# A nanobody against a SnoaL-like domain, mutation by mutation

The starting design is a nanobody (VHH) that sits with its CDR3 against a helical stretch and neighbouring loops of the target, while CDR1 meets the same helical stretch. The target is a SnoaL-like domain-containing protein from Leotiomyceta, possibly represented here by just one domain.

Target sequence: MALTDAILRAEVEKLYNSLQDQPQHSAEQAITVKRIIELHLVAFKYYDFERTKLLVDPNYKQHSIFVGDGRESLIDMAKIMEKWAESKWTEPGKPHIKMNIKRILVDGPYVVVQHHSQRWEGDIGNHVIDIYRVKDEKFTEHWESVMDVVPESELKHENGQF

Starting nanobody: QVQLQESGGGLVQAGGSLRLSCKASGIDISYFDMTWYRQAPGKERELVALIRTNGNTKTVDSVKGRFTISRDNVQNTVYLEMNNLKPEDTAVYYCNALFRPFNFDYWGQGTQVTVSS

Modelled complex:
């Protein structure tokens, strides 16, 4: 069934309320936190590119080494990820790469998202830090750092990697 | 379904030439770094040559000047031109397509290259 505004809002609220180890956010900051959650859902879970366009500036400035500039490059990447997910996930519903958000921080125009991403079933995954710039209620710029998650036996401590 | 189909392998005498092709379906290779690997019997798979999305190439020293990688994004195909072939080039050659933004890849089934003296 198609994604509706009600379904989307309910899922955003569920994810927002599931966040742990978060700073106290003002009402204005909470709106921004919910907006970046919404972007992750519409772009990379539901692949709803019309809703994605409402959140992302057409001239989206990309700093990831491997992704092209502009909003259309973000959408092209999401389409490639959708195709990949179709080949790797057998779960019911819309196949998608899992992005388990751990923390979202907001400071001024910047939003920082820490997540554990998994590209296939059983993937140990990646530790990703994303930084976004927000201007005029749209995401206009993006930076990232990506690191492999390692087996827990390789850790020098018992605190996990997130 | 995504497939990488290698072709162009076979038996050739030392000093000869072959052109390998890797035709992709189900993906648009313009978004992928494309790599040829090879694996000789009893040895580990090794990188031979790569071509990035921007067209930049890299080849390993053992084949530099003899092998050339190229891509045709319109035909969705990557090539490996192999000249002055040597018996040590004998291996199964594999095509790999890497999506760098999320570091996932696709592999072909391989094509055998045999270089006789």

The structures are models, and each verdict on whether binding rises, falls or holds comes from computation rather than measurement. Residues are numbered sequentially along each chain, not by an antibody scheme.

Along the target's helix, Asp76 hydrogen-bonds to binder Tyr31, and Ile80 is covered by binder Tyr31, Phe32, Phe99 and Phe104. Binder Phe102 lies against target Met77, Met81 and Met99. Farther along, target Lys83 meets binder Val2, and target Trp84 meets binder Phe104 and Tyr106. On the loop side, binder Arg100 and Pro101 rest against target Phe66, while binder Phe102 and Asn103 make backbone hydrogen bonds to target Arg119.

Each trial is built on, and compared with, the best design so far, called the incumbent.

## CDR3 and the target's loops

Trial 1 makes Pro101→Phe, which is predicted to destabilize the complex. The phenyl ring keeps proline's contacts with target Phe66, Val67 and Met77 and also reaches Met81 and Glu144. Next door, binder Phe102 picks up target Ile97 and Ser117 but loses its backbone hydrogen bond to Arg119. Touching more of the target is not enough, perhaps because proline's restricted backbone helps set the shape of CDR3. The starting design remains the incumbent.

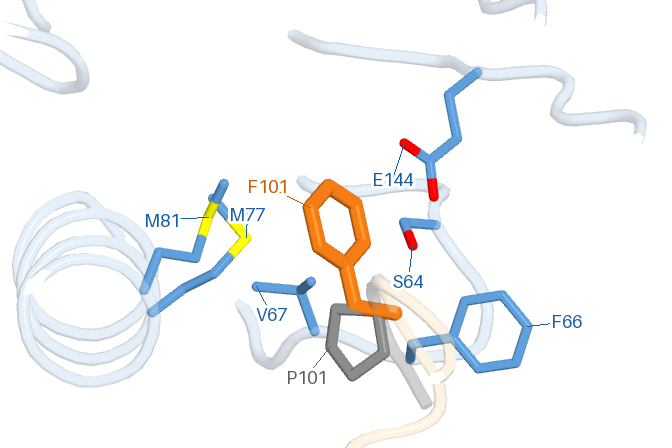
Pro101→Phe, with the old side chain in gray, the new one in orange, and target residues including Phe66, Val67 and Met77 in blue. In every panel, a dashed line is a polar contact in that particular model; the text follows the consensus of the predictions, so the two can differ.

Trial 2, Asn103→Arg, gives a predicted gain. Position 103 keeps its backbone hydrogen bond to target Arg119, and the longer, positive side chain adds a salt bridge to target Asp148. Binder Phe104 also gains target Ile97, while Phe102 gives up its backbone bond to Arg119. The new charge sits close to that of Arg119, but the salt bridge plausibly outweighs the repulsion. Arg103 is carried forward.

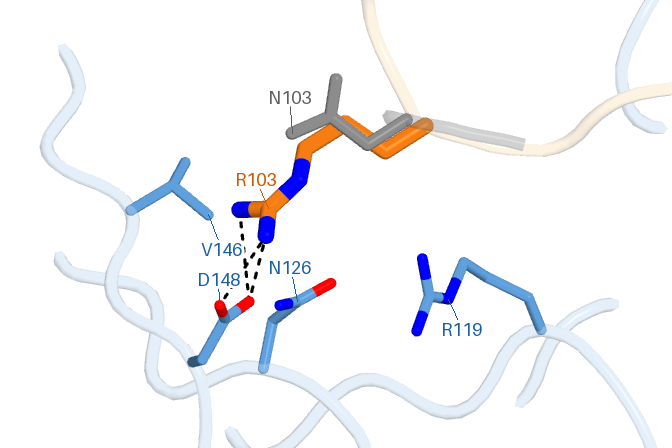
Asn103→Arg beside target Arg119, Asn126, Val146 and Asp148.

## The helical face and the middle of CDR3

In trial 3, Gly26→Gln/Phe99→Tyr is predicted to boost binding. Glycine only grazes target Lys83, whereas glutamine has the reach and the amide to hydrogen-bond to it. Tyr99 keeps an aromatic ring against target Met77 and Ile80, although binder Phe104 loses touch with target Met81 and Ile97. The new hydrogen bond is an attractive explanation, but the mutations arrive together and neither can be credited alone. Both join the incumbent.

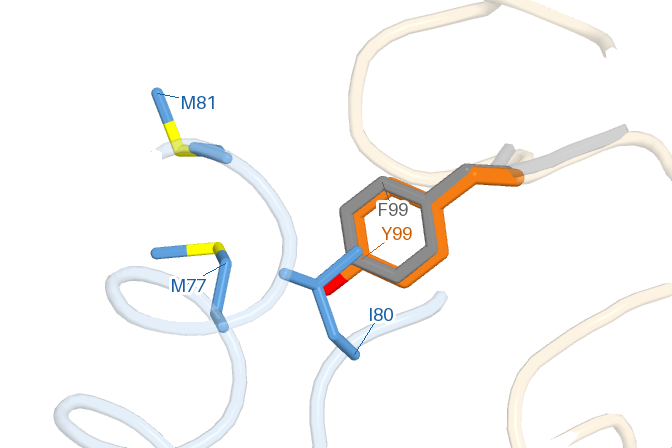
Phe99→Tyr with target Met77, Ile80 and Met81.

Trial 4 pairs Tyr99→Met/Pro101→Ala, for a large predicted loss. Methionine still lies against target Met77 and Ile80, but alanine holds only target Phe66 and lets go of Val67. Binder Phe102 also loses the target's Met99. Exchanging a flat ring and a proline for more flexible residues may loosen the loop, though their shares cannot be separated.

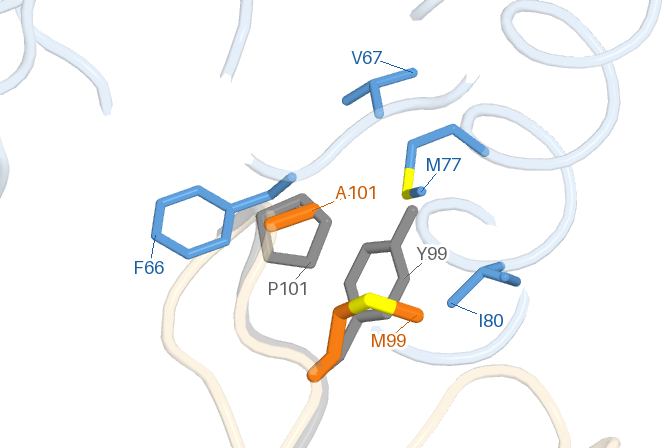
Tyr99→Met/Pro101→Ala near target Phe66, Val67, Met77 and Ile80.

With Tyr99→Val/Arg103→Gln, trial 5 is predicted to bind far worse. The variant cannot be placed reliably on the target, so there are no new contacts to read. Valine is probably too short to cover target Met77 and Ile80 as tyrosine does, and neutral glutamine cannot form the salt bridge to target Asp148.

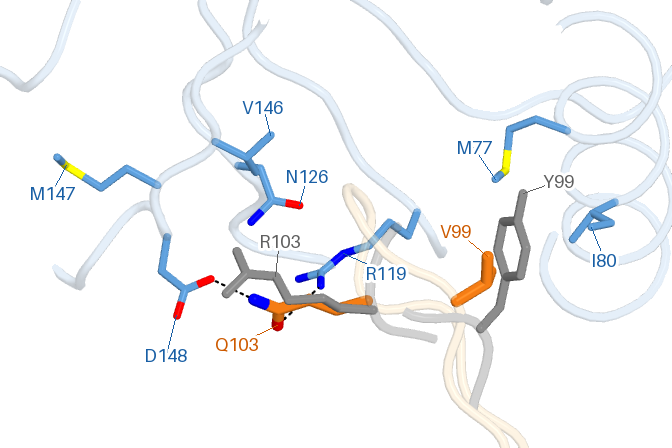
Tyr99→Val/Arg103→Gln with target Met77, Ile80, Arg119 and Asp148.

Trial 6 introduces Arg100→Leu/Arg103→Tyr and is predicted to diminish binding sharply. Leucine keeps the contact with target Phe66, and Tyr103 joins it there while retaining the backbone bond to target Arg119. Binder Phe102 even regains its own bond to Arg119. What disappears is the salt bridge to target Asp148, along with both positive charges, suggesting that hydrophobic contact at Phe66 is a poor substitute for what the arginines provide.

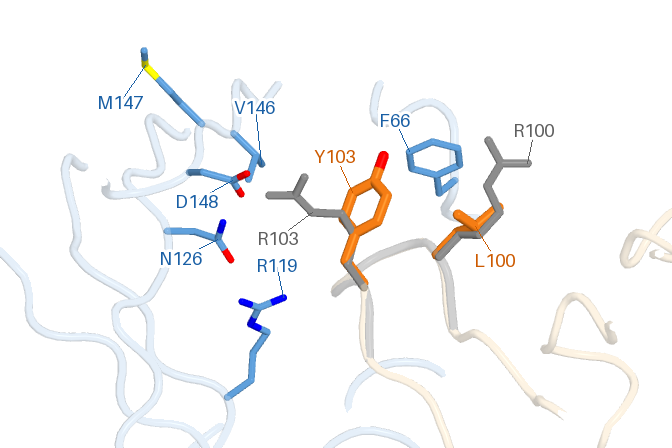
Arg100→Leu/Arg103→Tyr beside target Phe66, Arg119 and Asp148.

Tyr99→Asp/Arg103→Phe, in trial 7, is predicted to strongly destabilize the complex. No dependable binding geometry emerges. Judging from the incumbent, aspartate would put a charge against the nonpolar target Met77 and Ile80, and phenylalanine would leave target Asp148 without its partner. Either could be costly.

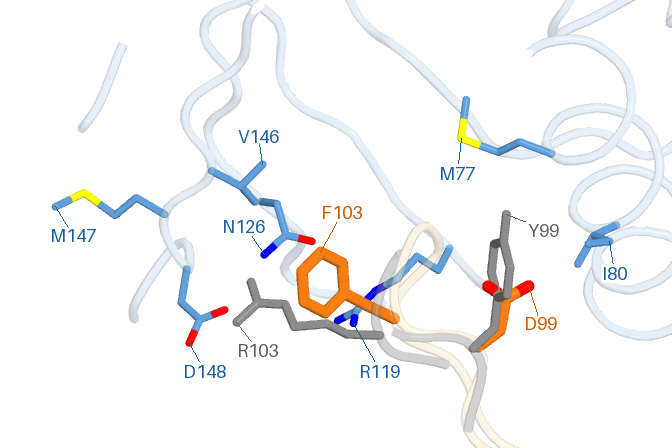
Tyr99→Asp/Arg103→Phe laid onto the incumbent's pose, with target Met77, Ile80, Arg119 and Asp148.

## Around the target's Trp84 and Phe66

Trial 8 makes the single mutation Phe104→Lys, and the predicted loss is large. In the incumbent, the phenyl ring nestles against target Ile80 and Trp84; with lysine, the model finds no convincing placement. The likely reason is that this hydrophobic patch suits a broad nonpolar ring, whereas a charged amine is expensive to take out of water.

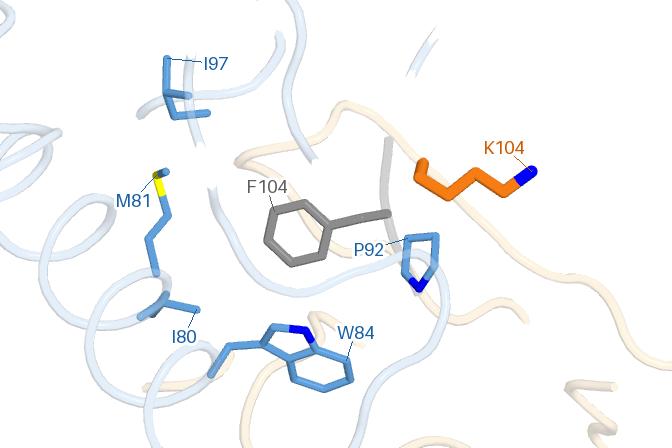
Phe104→Lys among target Ile80, Met81, Trp84 and Ile97.

In trial 9, Arg100→His is predicted to bind worse. Both side chains lean on target Phe66, so the contacts do not explain the difference. Arginine's length or its positive charge, which can interact favorably with an aromatic face, may matter, since histidine is shorter and mostly neutral.

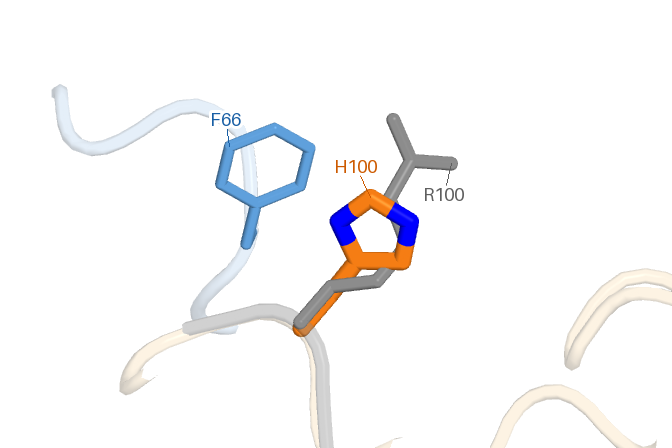
Arg100→His next to target Phe66.

Trial 10 swaps the aromatics, Tyr99→Phe/Phe104→Tyr, and is predicted to greatly diminish binding. The variant has no trustworthy pose to compare with the old contacts at target Met77, Ile80 and Trp84. Earlier designs dock with Phe99, so suspicion falls on Tyr104, whose hydroxyl may be hard to accommodate near Ile80 and Trp84. That remains an inference, because Tyr104 is not tested alone.

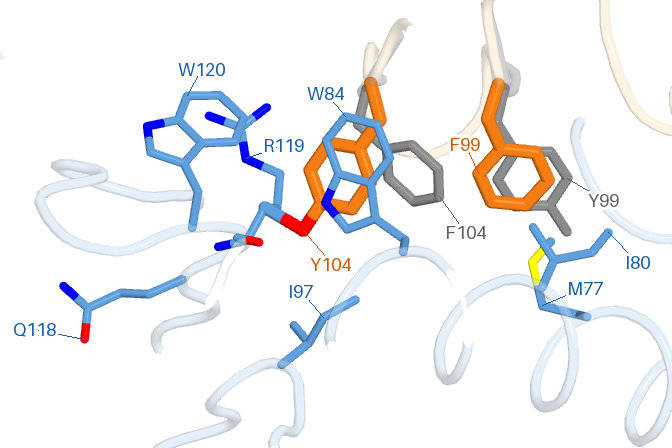
Tyr99→Phe/Phe104→Tyr with target Met77, Ile80, Trp84 and Ile97.

## The polar contacts and the rings around target Ile80

Trial 11 combines Gln26→Gly/Arg103→Gly, giving a predicted loss. Position 26 goes from hydrogen-bonding with target Lys83 to merely brushing it. Gly103 has no lasting contact, so both the salt bridge to target Asp148 and the backbone bond to target Arg119 are gone. The loss of polar contacts at either site could account for the result.

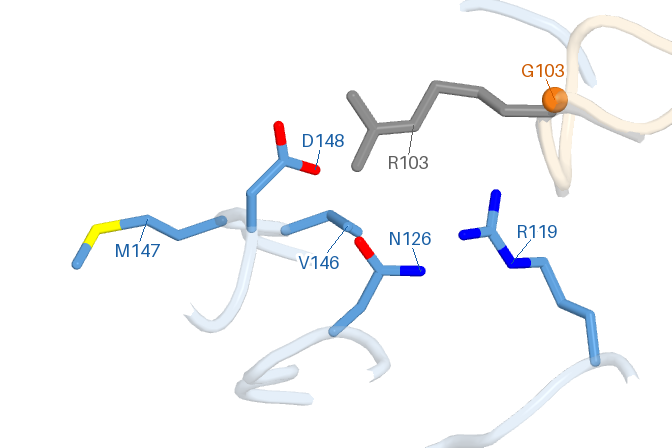
Arg103→Gly near target Arg119, Asn126 and Asp148.

Phe32→Leu, in trial 12, is predicted to destabilize the complex severely. Phenylalanine touches target Ile80, but leucine makes no steady contact, and the changes spread. Binder Val2 loses target Lys83, binder Phe102 loses target Met99, and the backbone bond to target Arg119 passes from Arg103 to Phe102. Binder Phe104 gains target Met81 and Ile97, without rescuing the design. Hydrophobicity alone seems insufficient at position 32, where the ring may help seat the binding loops.

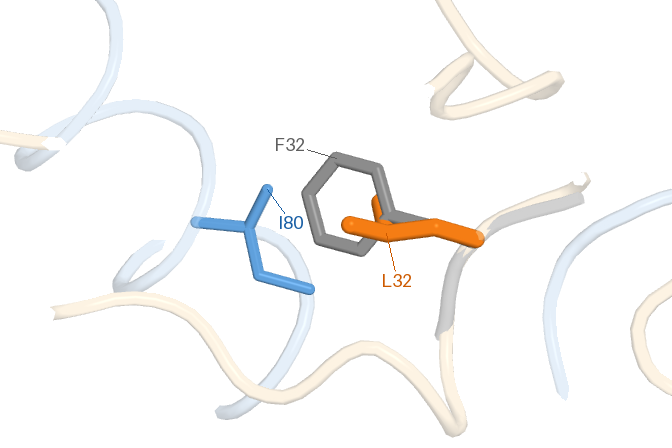
Phe32→Leu beside target Ile80.

Trial 13 tests Arg103→Gly alone, which is predicted to diminish binding. The links to target Asp148 and Arg119 vanish again, while binder Phe104 gains target Met81. With Gln26 still present, this isolates the value of Arg103 and agrees with trial 2. Trial 11 gives a broadly similar loss, so Gln26's own contribution stays unresolved.

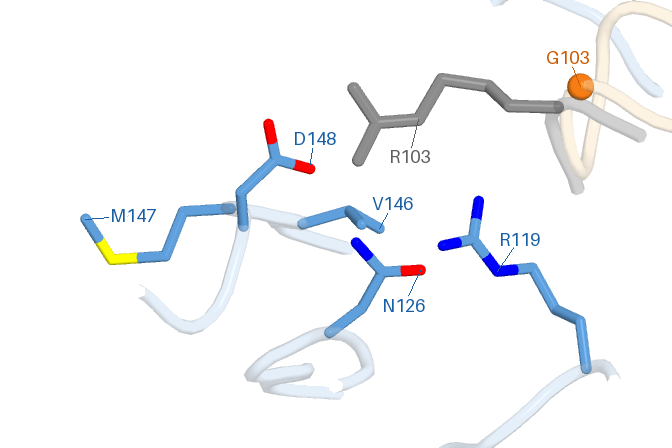
Arg103→Gly with target Arg119, Val146, Met147 and Asp148.

For trial 14, Tyr99→Leu/Phe104→Leu brings a large predicted loss. The incumbent's rings cover target Met77, Ile80 and Trp84, and with leucines the model cannot settle on a binding mode. Both replacements are hydrophobic, which suggests that aromatic size or flatness matters at one or both positions.

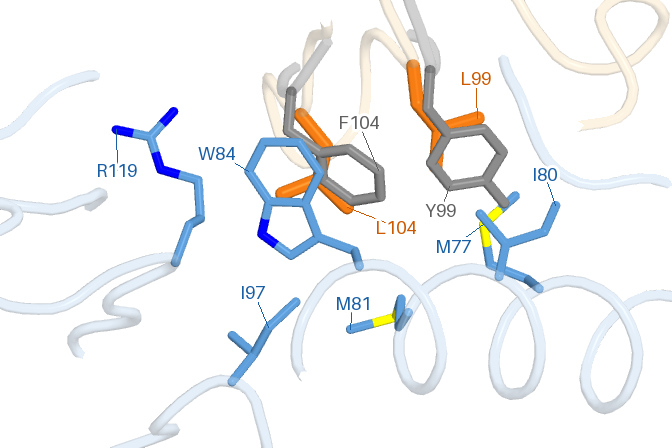
Tyr99→Leu/Phe104→Leu near target Met77, Ile80, Met81 and Trp84.

Trial 15, Phe32→Ser, is predicted to bind much worse. A small polar side chain replaces the ring next to target Ile80, and the nanobody's position becomes uncertain. Together with the leucine result, this points to a need for phenylalanine's bulk and shape.

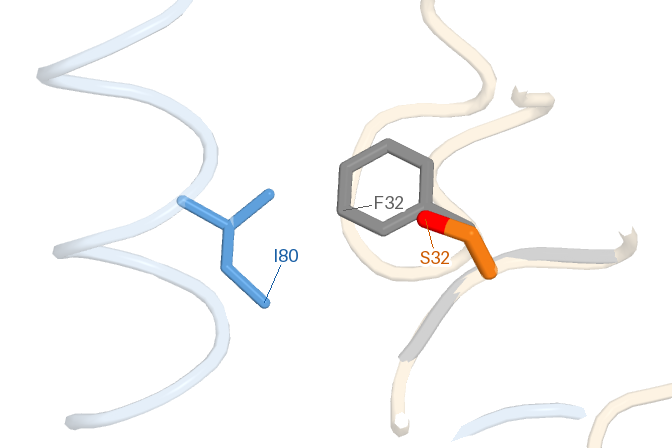
Phe32→Ser laid onto the incumbent's pose, beside target Ile80.

## The surface around target Asp76 and Met77

Trial 16 returns to Pro101→Phe, now alongside Gln26, Tyr99 and Arg103, and the result is a predicted loss. The ring retains target Phe66 and Val67 and adds Ser64, Met77 and Glu144, while binder Phe102 gains target Ser117. Unlike in trial 1, no hydrogen bond is lost, which makes proline's effect on loop shape the more plausible common explanation.

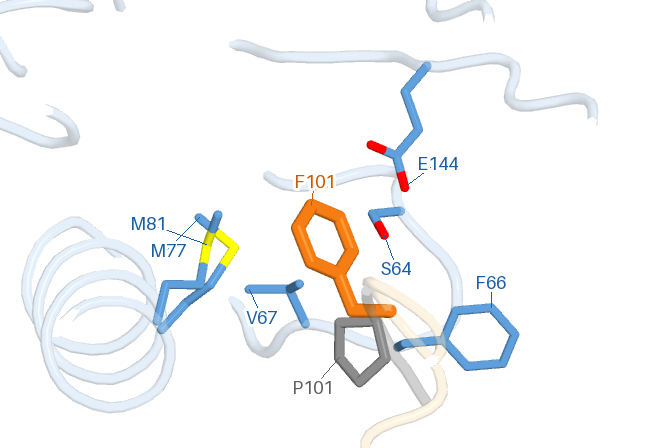
Pro101→Phe among target Ser64, Phe66, Val67, Met77 and Glu144.

In trial 17, Tyr31→Phe/Asp105→Glu is predicted to stabilize the complex. Without the hydroxyl, position 31 loses its hydrogen bond to target Asp76 but still lies against Asp76 and Ile80. Glu105, like the aspartate before it, only skims target Trp84. Elsewhere, binder Phe104 gains target Met81 and Ile97, while binder Phe102 loses target Met99 and takes over the backbone bond to target Arg119 from Arg103.

Better seating of Phe104 might help, but similar shifts accompany the large predicted loss in trial 12, so the contacts do not settle the cause. Neither mutation is isolated, and both are carried forward.

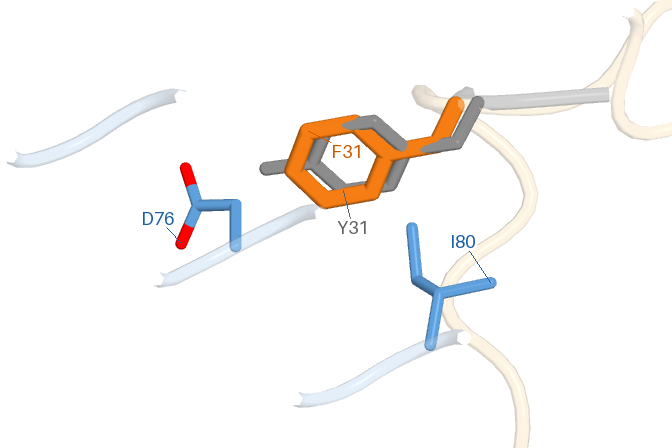
Tyr31→Phe beside target Asp76 and Ile80.

Trial 18 makes Tyr99→Arg, which is predicted to diminish binding greatly. No reliable pose results. Although the acidic target Asp76 is nearby, tyrosine's actual partners are the nonpolar Met77 and Ile80, and a flexible charged side chain probably fits them poorly. The incumbent keeps Tyr99.

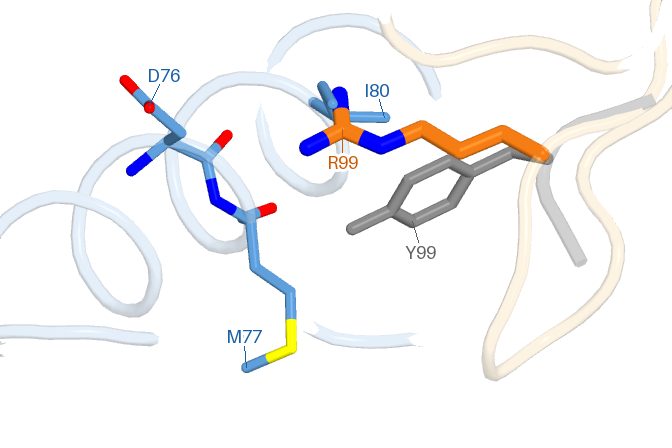
Tyr99→Arg laid onto the incumbent's pose, with target Asp76, Met77 and Ile80.

## The whole interface

The best design overall comes from trial 17. It carries Gly26→Gln/Tyr31→Phe/Phe99→Tyr/Asn103→Arg/Asp105→Glu, has a confidently modelled interface, and is predicted to bind far better than the start.

Final nanobody: QVQLQESGGGLVQAGGSLRLSCKASQIDISFFDMTWYRQAPGKERELVALIRTNGNTKTVDSVKGRFTISRDNVQNTVYLEMNNLKPEDTAVYYCNALYRPFRFEYWGQGTQVTVSS

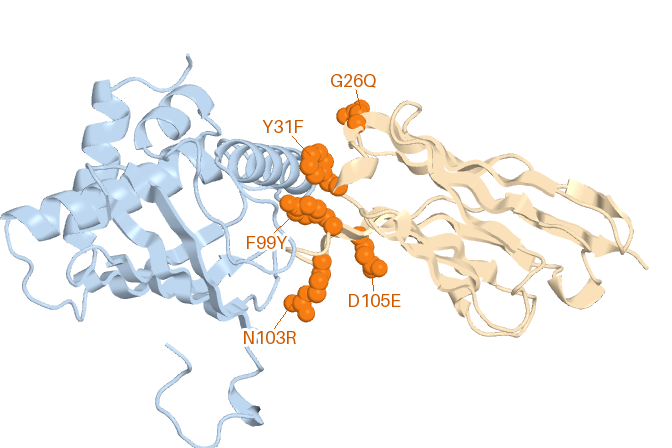
The final complex, with the target in pale blue, the binder in pale orange, and side chains that differ from the start as orange spheres.

The predictions favor aromatic rings over the target's hydrophobic helical face of Met77, Ile80, Met81 and Trp84. On the binder, that means Tyr or Phe at 99 and Phe at 104, supported by a ring at 31 and by Phe102 and Tyr106, neither of which is varied. They also favor keeping Phe32, even though it is not among the final design's direct contacts, which fits a role in supporting the loops.

Toward the target's Phe66 and Val67, the predictions favor Arg at binder position 100 and Pro at 101. At 103 they favor Arg, which reaches target Asp148. Binder Gln26 offers a hydrogen bond to target Lys83, but its predicted benefit, like those of Tyr99, Phe31 and Glu105, is seen only as part of a pair.

The changes to avoid, on these predictions, are charged residues at 99 or 104, smaller side chains at 32, and removal of either CDR3 arginine. Paired mutations also argue for caution with aliphatic residues at 99 and 104 and with a hydroxyl at 104. Extra contact is a poor guide on its own: Phe101 touches more of the target than proline does and is still predicted to bind worse.